The binder covers a largely helical patch on an HTH TetR-type domain-containing protein from Halieaceae. Leucines, a proline and a methionine give this surface its oily parts, while several glutamates and a glutamine offer hydrogen bonds. The binder is a nanobody, numbered sequentially along its chain, as is the target. All structures and binding effects here come from computation, and none is an experimental result.

Target: MDKPKGNAREDILNTAERLFAENGIQNVSLREINAEAGYSAAALHYHFRSRDGLLEALLLKRQEPVMTLRAELLQPLQEERRPSVESLAEALVMPFAHPILNDPETGLTAVKFLFRAYVEQSHHGQIRKTTERSLKTFEPLLARALPDLDQTRRRSRWLLATELTFQGLANMDAIMALSKQSHARKSREQYVQTLITFIAGGLRYRG

Starting nanobody, the first working design: QVQLQESGGGLVQAGGSLRLSCAASGNTYSIFTMGWYRQAPGKEREFVAAIMRSGNASYADSVKGRFTISRDNAKNTVYLQMNSLKPEDTAVYYCASGAKKYWGQGTQVTVSS

Folding the sequences together gives this model.
Amino acid sequence: MDKPKGNAREDILNTAERLFAENGIQNVSLREINAEAGYSAAALHYHFRSRDGLLEALLLKRQEPVMTLRAELLQPLQEERRPSVESLAEALVMPFAHPILNDPETGLTAVKFLFRAYVEQSHHGQIRKTTERSLKTFEPLLARALPDLDQTRRRSRWLLATELTFQGLANMDAIMALSKQSHARKSREQYVQTLITFIAGGLRYRG
Amino acid sequence: QVQLQESGGGLVQAGGSLRLSCAASGNTYSIFTMGWYRQAPGKEREFVAAIMRSGNASYADSVKGRFTISRDNAKNTVYLQMNSLKPEDTAVYYCASGAKKYWGQGTQVTVSS
Repeated sequence: MDKPKGNAREDILNTAERLFAENGIQNVSLREINAEAGYSAAALHYHFRSRDGLLEALLLKRQEPVMTLRAELLQPLQEERRPSVESLAEALVMPFAHPILNDPETGLTAVKFLFRAYVEQSHHGQIRKTTERSLKTFEPLLARALPDLDQTRRRSRWLLATELTFQGLANMDAIMALSKQSHARKSREQYVQTLITFIAGGLRYRG
Repeated sequence: QVQLQESGGGLVQAGGSLRLSCAASGNTYSIFTMGWYRQAPGKEREFVAAIMRSGNASYADSVKGRFTISRDNAKNTVYLQMNSLKPEDTAVYYCASGAKKYWGQGTQVTVSS
């Protein structure tokens, strides 16, 4: 009954991710994960100790590539006196969107999981710390890009942009279907660009 | 494993124009930013311009309005159109990508008065 040689830790993580993305984090038990993955409760305990340990490991796994790509996108903006709002919106969205464009099945599952975590666990220590780190990273750049807005308005617009990023990406295929777009890669690329442009418009609005 | 190859450098009179090219090869799907840095003799390497895969561009203040960066994603190539060149633009111009993870060999641009 042994699974092929591989990484049991990764198999459990991938199974948990799919179940969390599909059903919501609150609605998935360790027993369901074990049954679906084909591993014992002892194996899961050995690798993660608890449900919270599993959740934290999965969050870190999915957040690391986001932070890496975001740092790449933000690096040239650090050199500019007045970075464009469009470039900042791309730096917010593209790190989540790129996995979808590269491999839709895996990428959509990952972003749906992160959206569930953001919605269900927003007051959880790990999610709160991630939100605070994002604000701290973007705030100096936003201040230079939007010098006429005070800090409170910049912050609330950025938080709304973050909400829309998760919602817009997690529900991408449904939104595209309603607007009569195919799910071809080119159409997904165009949708992501539309989302970035929409967010940039909201960030820079002067009313 | 990304390789960057610059071309288009040379000697030009002040007020003239040059167009630099940088072609990327290898695992280029992992490159989201490409750009140009320059280094004059005895000075630190400095940022010139960068462009995201989307076409969103960034420029150093000293070149804004005179230089234009563009890219052809199908060819994995980035171009720097340099107009209204000044002697202080004289430098070795380096192509860079991946948050300065990958660098080309550099191409000399010399602007005579």

Problem: What happens when the binder's Arg53, in CDR2, is changed to Thr?

Solution: Predicted binding is much weaker, and the mutant cannot be placed reliably on the target. Arg53 has no lasting target contact, so the contacts do not explain the loss. Its positive charge may suit this acidic surface.

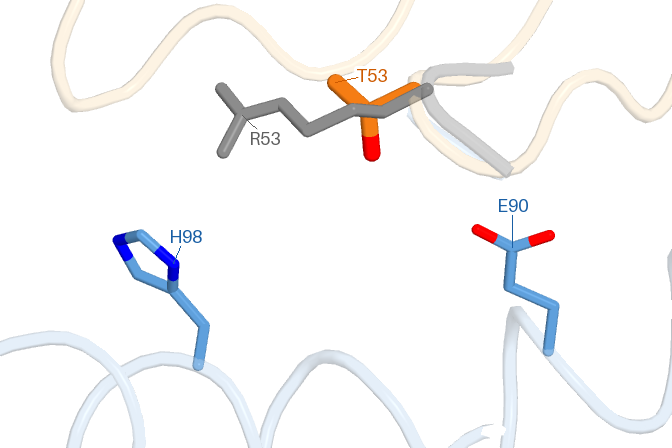
Arg53 to Thr near target Glu90 and His98, with the old side chain gray, the new one orange and target residues blue. In every panel, a dashed line is a polar contact in that particular model; a bond that most other predictions lack is treated as absent in the text.

Problem: How does the binder fare with Arg53 to Ile and Ser54 to Asp, both in CDR2?

Solution: The pair gives far weaker predicted binding, with no dependable pose. Ser54 hydrogen-bonds to target Glu90, which could repel an aspartate. Arg53 is also gone again, so the blame cannot be divided.

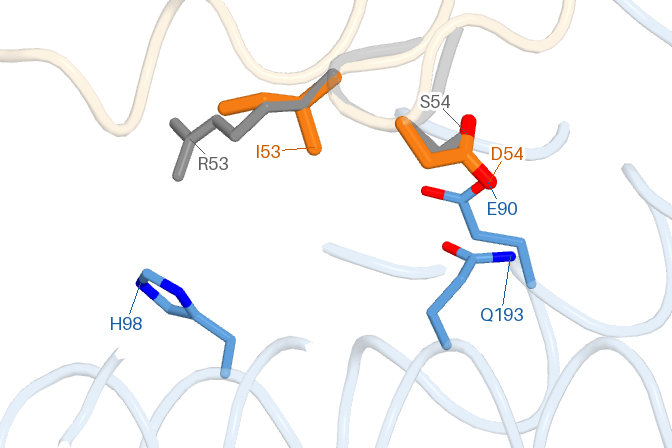
Arg53 to Ile and Ser54 to Asp, overlaid on the earlier pose, with target Glu90, His98 and Gln193.

Problem: What does Ser58 to Glu do, further along CDR2?

Solution: Binding is predicted to be much weaker, and the pose becomes uncertain. Ser58 sits against target Glu80 and hydrogen-bonds to it. Glutamate probably trades that pairing for repulsion between like charges.

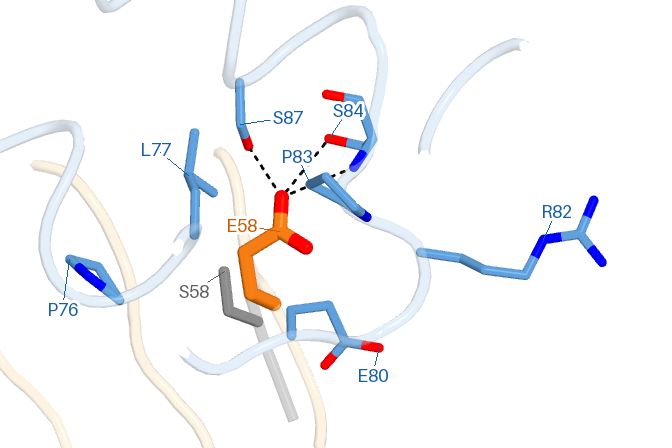
Ser58 to Glu, with target Pro76, Leu77, Glu80 and Ser87.

Problem: What follows from Phe32 to Gly in CDR1, together with Ser58 to Ile?

Solution: This mutant is far weaker in predicted binding and has no trustworthy placement. Phe32 rests on target Leu69, Met94 and His98, and glycine has no side chain to cover them. Isoleucine lacks the hydroxyl that Ser58 offers Glu80. Either loss could matter.

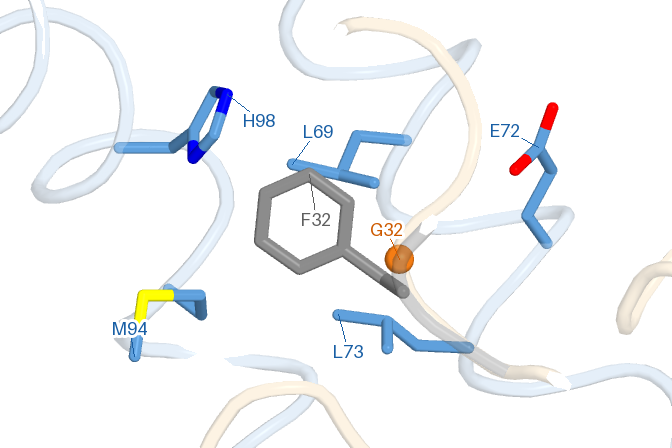
Phe32 to Gly, with target Leu69, Glu72, Leu73, Met94 and His98.

Problem: What is the effect of Ala99 to Gly in CDR3?

Solution: Predicted binding is stronger, and this mutant becomes the working design. Alanine presses against target Glu72 and Gln75, whereas glycine only grazes them. Less contact is no obvious reason for a gain, but removing the methyl group may ease crowding or let the loop settle.

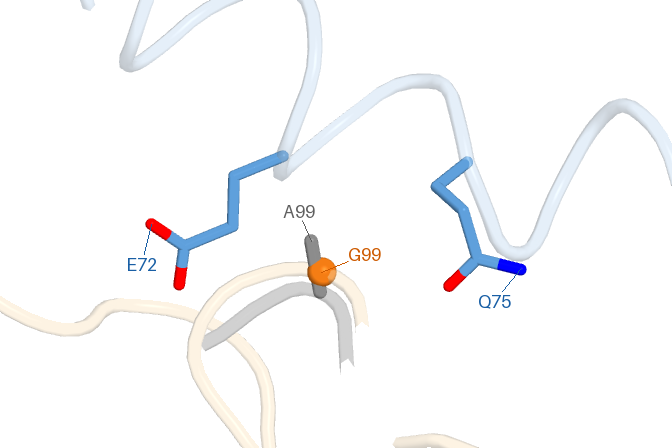
Ala99 to Gly, with target Glu72 and Gln75.

Problem: How does Ile31 to Tyr in CDR1 perform alongside Ser58 to Gly?

Solution: Together they make predicted binding weaker. Binder residue 31 only brushes target Glu72 in either form, while Gly58 gives up the hydrogen bond to Glu80. The binder's Phe47 gains contact with Glu80, but its Thr33 loses a hydrogen bond to Glu72 and its close fit against Glu72 and Leu73. The effects seem to spread across the interface, though neither mutation is isolated.

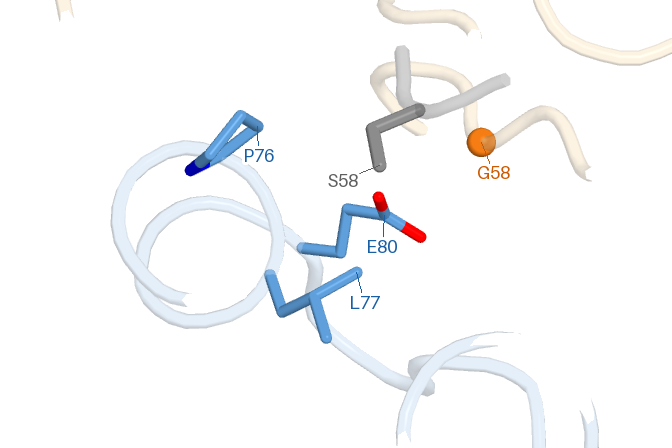
Ser58 to Gly, with target Pro76, Leu77 and Glu80.

Problem: What about Ile31 to Arg with Lys100 to Tyr in CDR3?

Solution: Much weaker binding is predicted, and no convincing pose emerges. Ile31 is marginal to the interface, while Lys100 lies against target Gln75. Tyrosine replaces a flexible, positive side chain with a rigid ring that may fit poorly, but Arg31 could also be responsible.

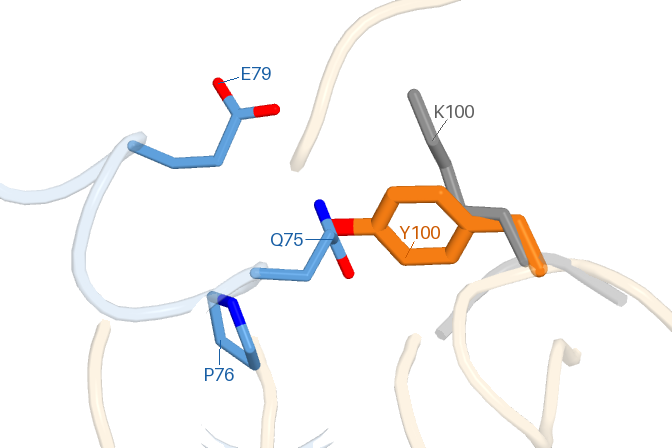
Lys100 to Tyr, overlaid on the earlier pose, with target Gln75, Pro76 and Glu79.

Problem: What comes of Thr33 to Tyr in CDR1?

Solution: Predicted binding becomes far weaker, leaving the pose unresolved. Thr33 hydrogen-bonds to target Glu72 through both backbone and side chain, and nestles against Leu73. Tyrosine keeps a hydroxyl, but carries it on a ring that is probably too large here.

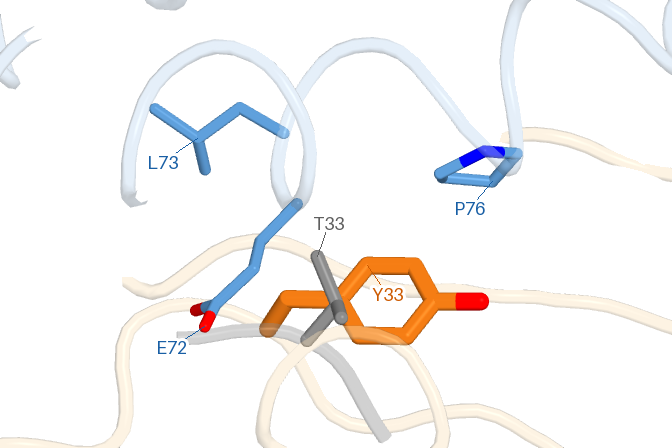
Thr33 to Tyr, with target Glu72, Leu73 and Pro76.

Problem: How do Tyr29 to Ser and Phe32 to Tyr, both in CDR1, affect the design?

Solution: The mutant shows stronger predicted binding, so both mutations enter the working design. Ser29 gives up the contacts Tyr29 makes with target His98 and Asn102. Tyr32 keeps Leu69, Met94 and the backbone hydrogen bond to Glu72, moves off His98 onto Leu73, and adds a hydrogen bond to Glu90. A ring tipped with a hydroxyl plausibly suits an oily patch with an acidic rim, but the credit belongs to the pair.

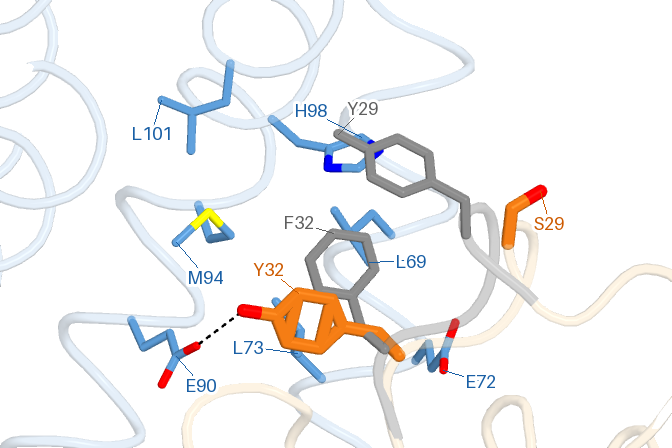
Tyr29 to Ser and Phe32 to Tyr, with target Leu69, Glu72, Leu73, Glu90, Met94 and His98.

Problem: What does Ile31 to Asp do on its own?

Solution: Weaker binding is predicted. Both side chains only skim target Glu72, so the contacts offer little explanation. A negative charge near that glutamate may be unwelcome, or isoleucine may help shape the loop.

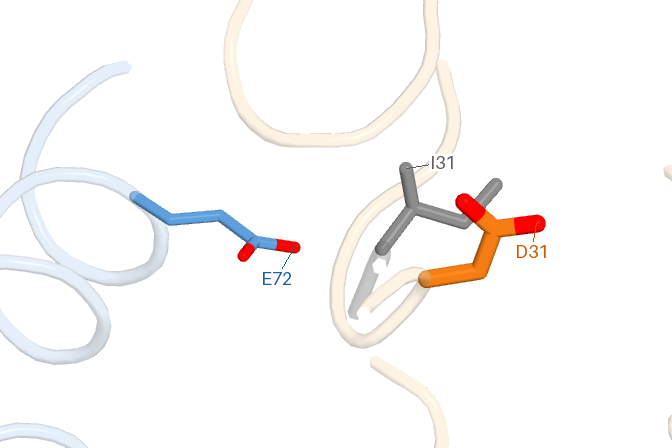
Ile31 to Asp, with target Glu72.

Problem: How does the binder respond to Ala50 to Asn in CDR2?

Solution: Its predicted binding is much weaker. Asparagine still touches target Pro76, as alanine does, but binder Ser58 no longer sits snugly against Glu80 and Tyr59 loses its backbone hydrogen bond there. A new salt bridge from binder Lys64 to Glu80 does not compensate. The larger, polar side chain may nudge this stretch out of position.

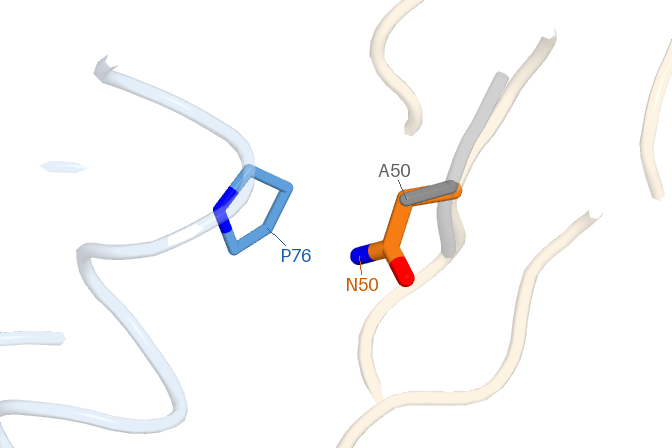
Ala50 to Asn, with target Pro76.

Problem: What is the result of Ser54 to Arg?

Solution: Predicted binding comes out weaker. Arginine reaches along target Glu90 and Met94 and hydrogen-bonds to Gln193, but serine's hydrogen bond to Glu90 is lost, with no salt bridge in its place. One well-placed hydroxyl appears to be worth more than the extra reach.

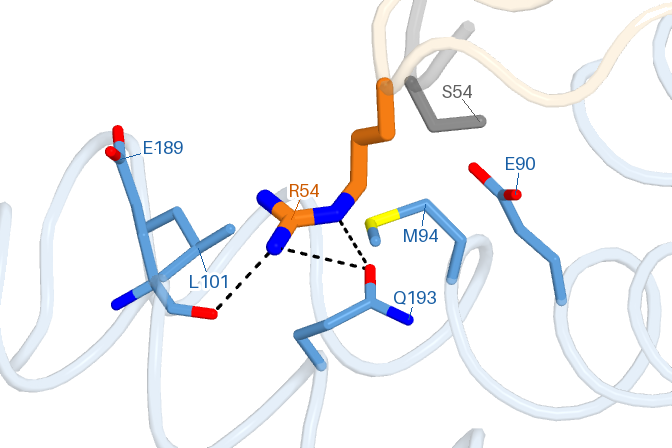
Ser54 to Arg, with target Glu90, Met94 and Gln193.

Problem: Where does Met52 to Phe, in CDR2, lead?

Solution: It leads to stronger predicted binding and is carried into the working design. Both side chains meet target Leu73, Leu77, Ser87 and Glu90. With the partners unchanged, the likely explanation is that a rigid ring fills this partly oily site better than flexible methionine.

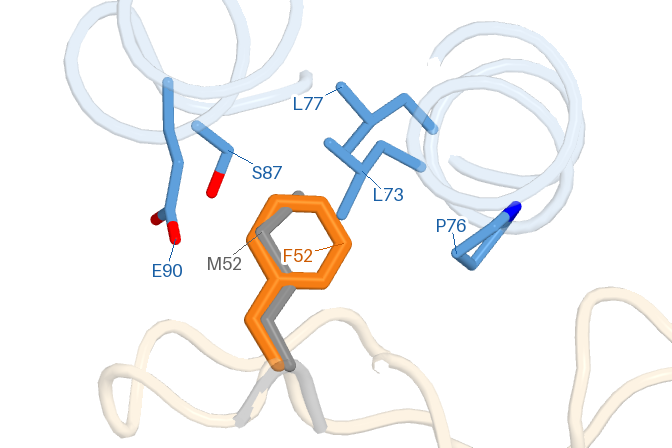
Met52 to Phe, with target Leu73, Pro76, Leu77, Ser87 and Glu90.

Problem: What happens with Ser30 to Pro and Thr33 to Lys in CDR1?

Solution: The prediction is for much weaker binding, without a reliable pose. Ser30 hardly meets target Glu72, but proline could distort the loop. Lysine complements the charge of Glu72, yet may be too long for threonine's place beside Leu73. The two effects cannot be separated.

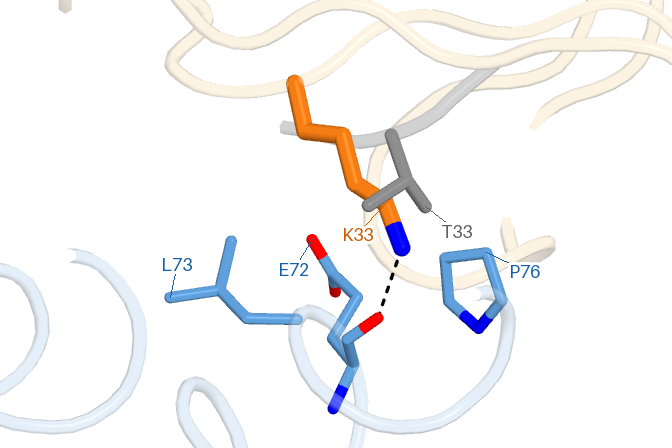
Thr33 to Lys, with target Glu72, Leu73 and Pro76.

Problem: How does Thr33 to His fare?

Solution: Binding is far weaker in the prediction, and the placement is uncertain. Histidine can form hydrogen bonds, but its ring probably cannot reproduce threonine's compact fit against target Glu72 and Leu73. That reading also fits the tyrosine and lysine mutants.

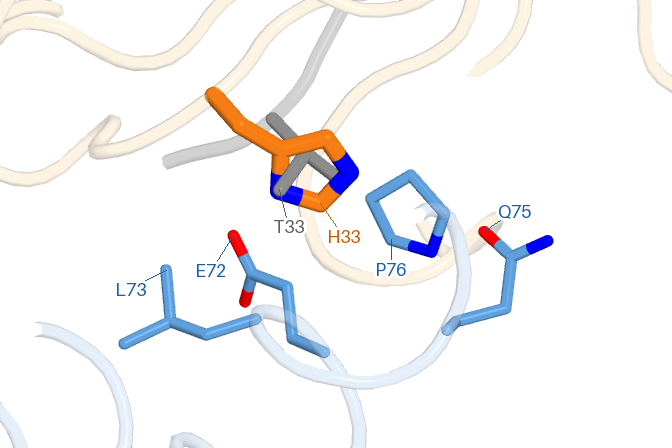
Thr33 to His, with target Glu72, Leu73, Gln75 and Pro76.

The best design overall carries Tyr29 to Ser, Phe32 to Tyr, Met52 to Phe and Ala99 to Gly. Its predicted binding is much stronger than the starting nanobody's, and its interface is modelled with confidence.

Final design: QVQLQESGGGLVQAGGSLRLSCAASGNTSSIYTMGWYRQAPGKEREFVAAIFRSGNASYADSVKGRFTISRDNAKNTVYLQMNSLKPEDTAVYYCASGGKKYWGQGTQVTVSS

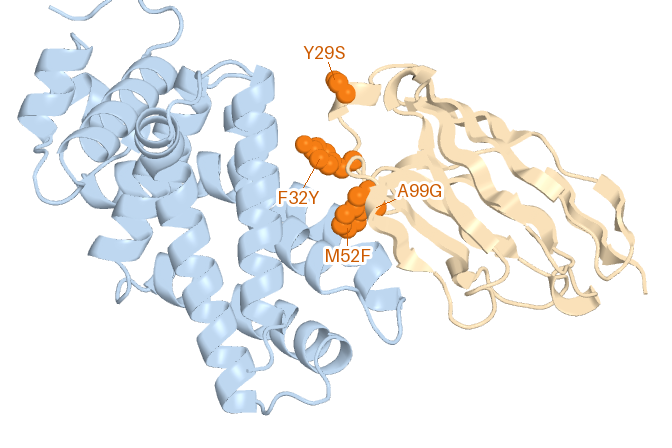
The final complex, with the target pale blue, the binder pale orange and side chains that differ from the start as orange spheres.

The predictions favor aromatic rings over this target's oily patches: binder Tyr32 on Leu69, Leu73 and Met94, and Phe52 on Leu73 and Leu77. They favor small hydroxyl side chains at its glutamates, with Thr33 at Glu72, Ser54 at Glu90 and Ser58 at Glu80. Tight spots appear to want little bulk, as with Ala50 over target Pro76 and Gly99 in CDR3.

Other binder residues complete the modelled interface. Tyr37 and Lys100 meet target Gln75, Phe47 covers Pro76 and Glu79, Asn56 bonds to Glu90, the Tyr59 backbone bonds to Glu80, and Asp61 touches Arg81. The predictions also favor keeping Arg53 and Ile31, despite their scant contact. They weigh against acidic side chains near the target's glutamates, bulk at binder positions 33 and 50, and giving up a short hydrogen-bonding side chain for a longer reach.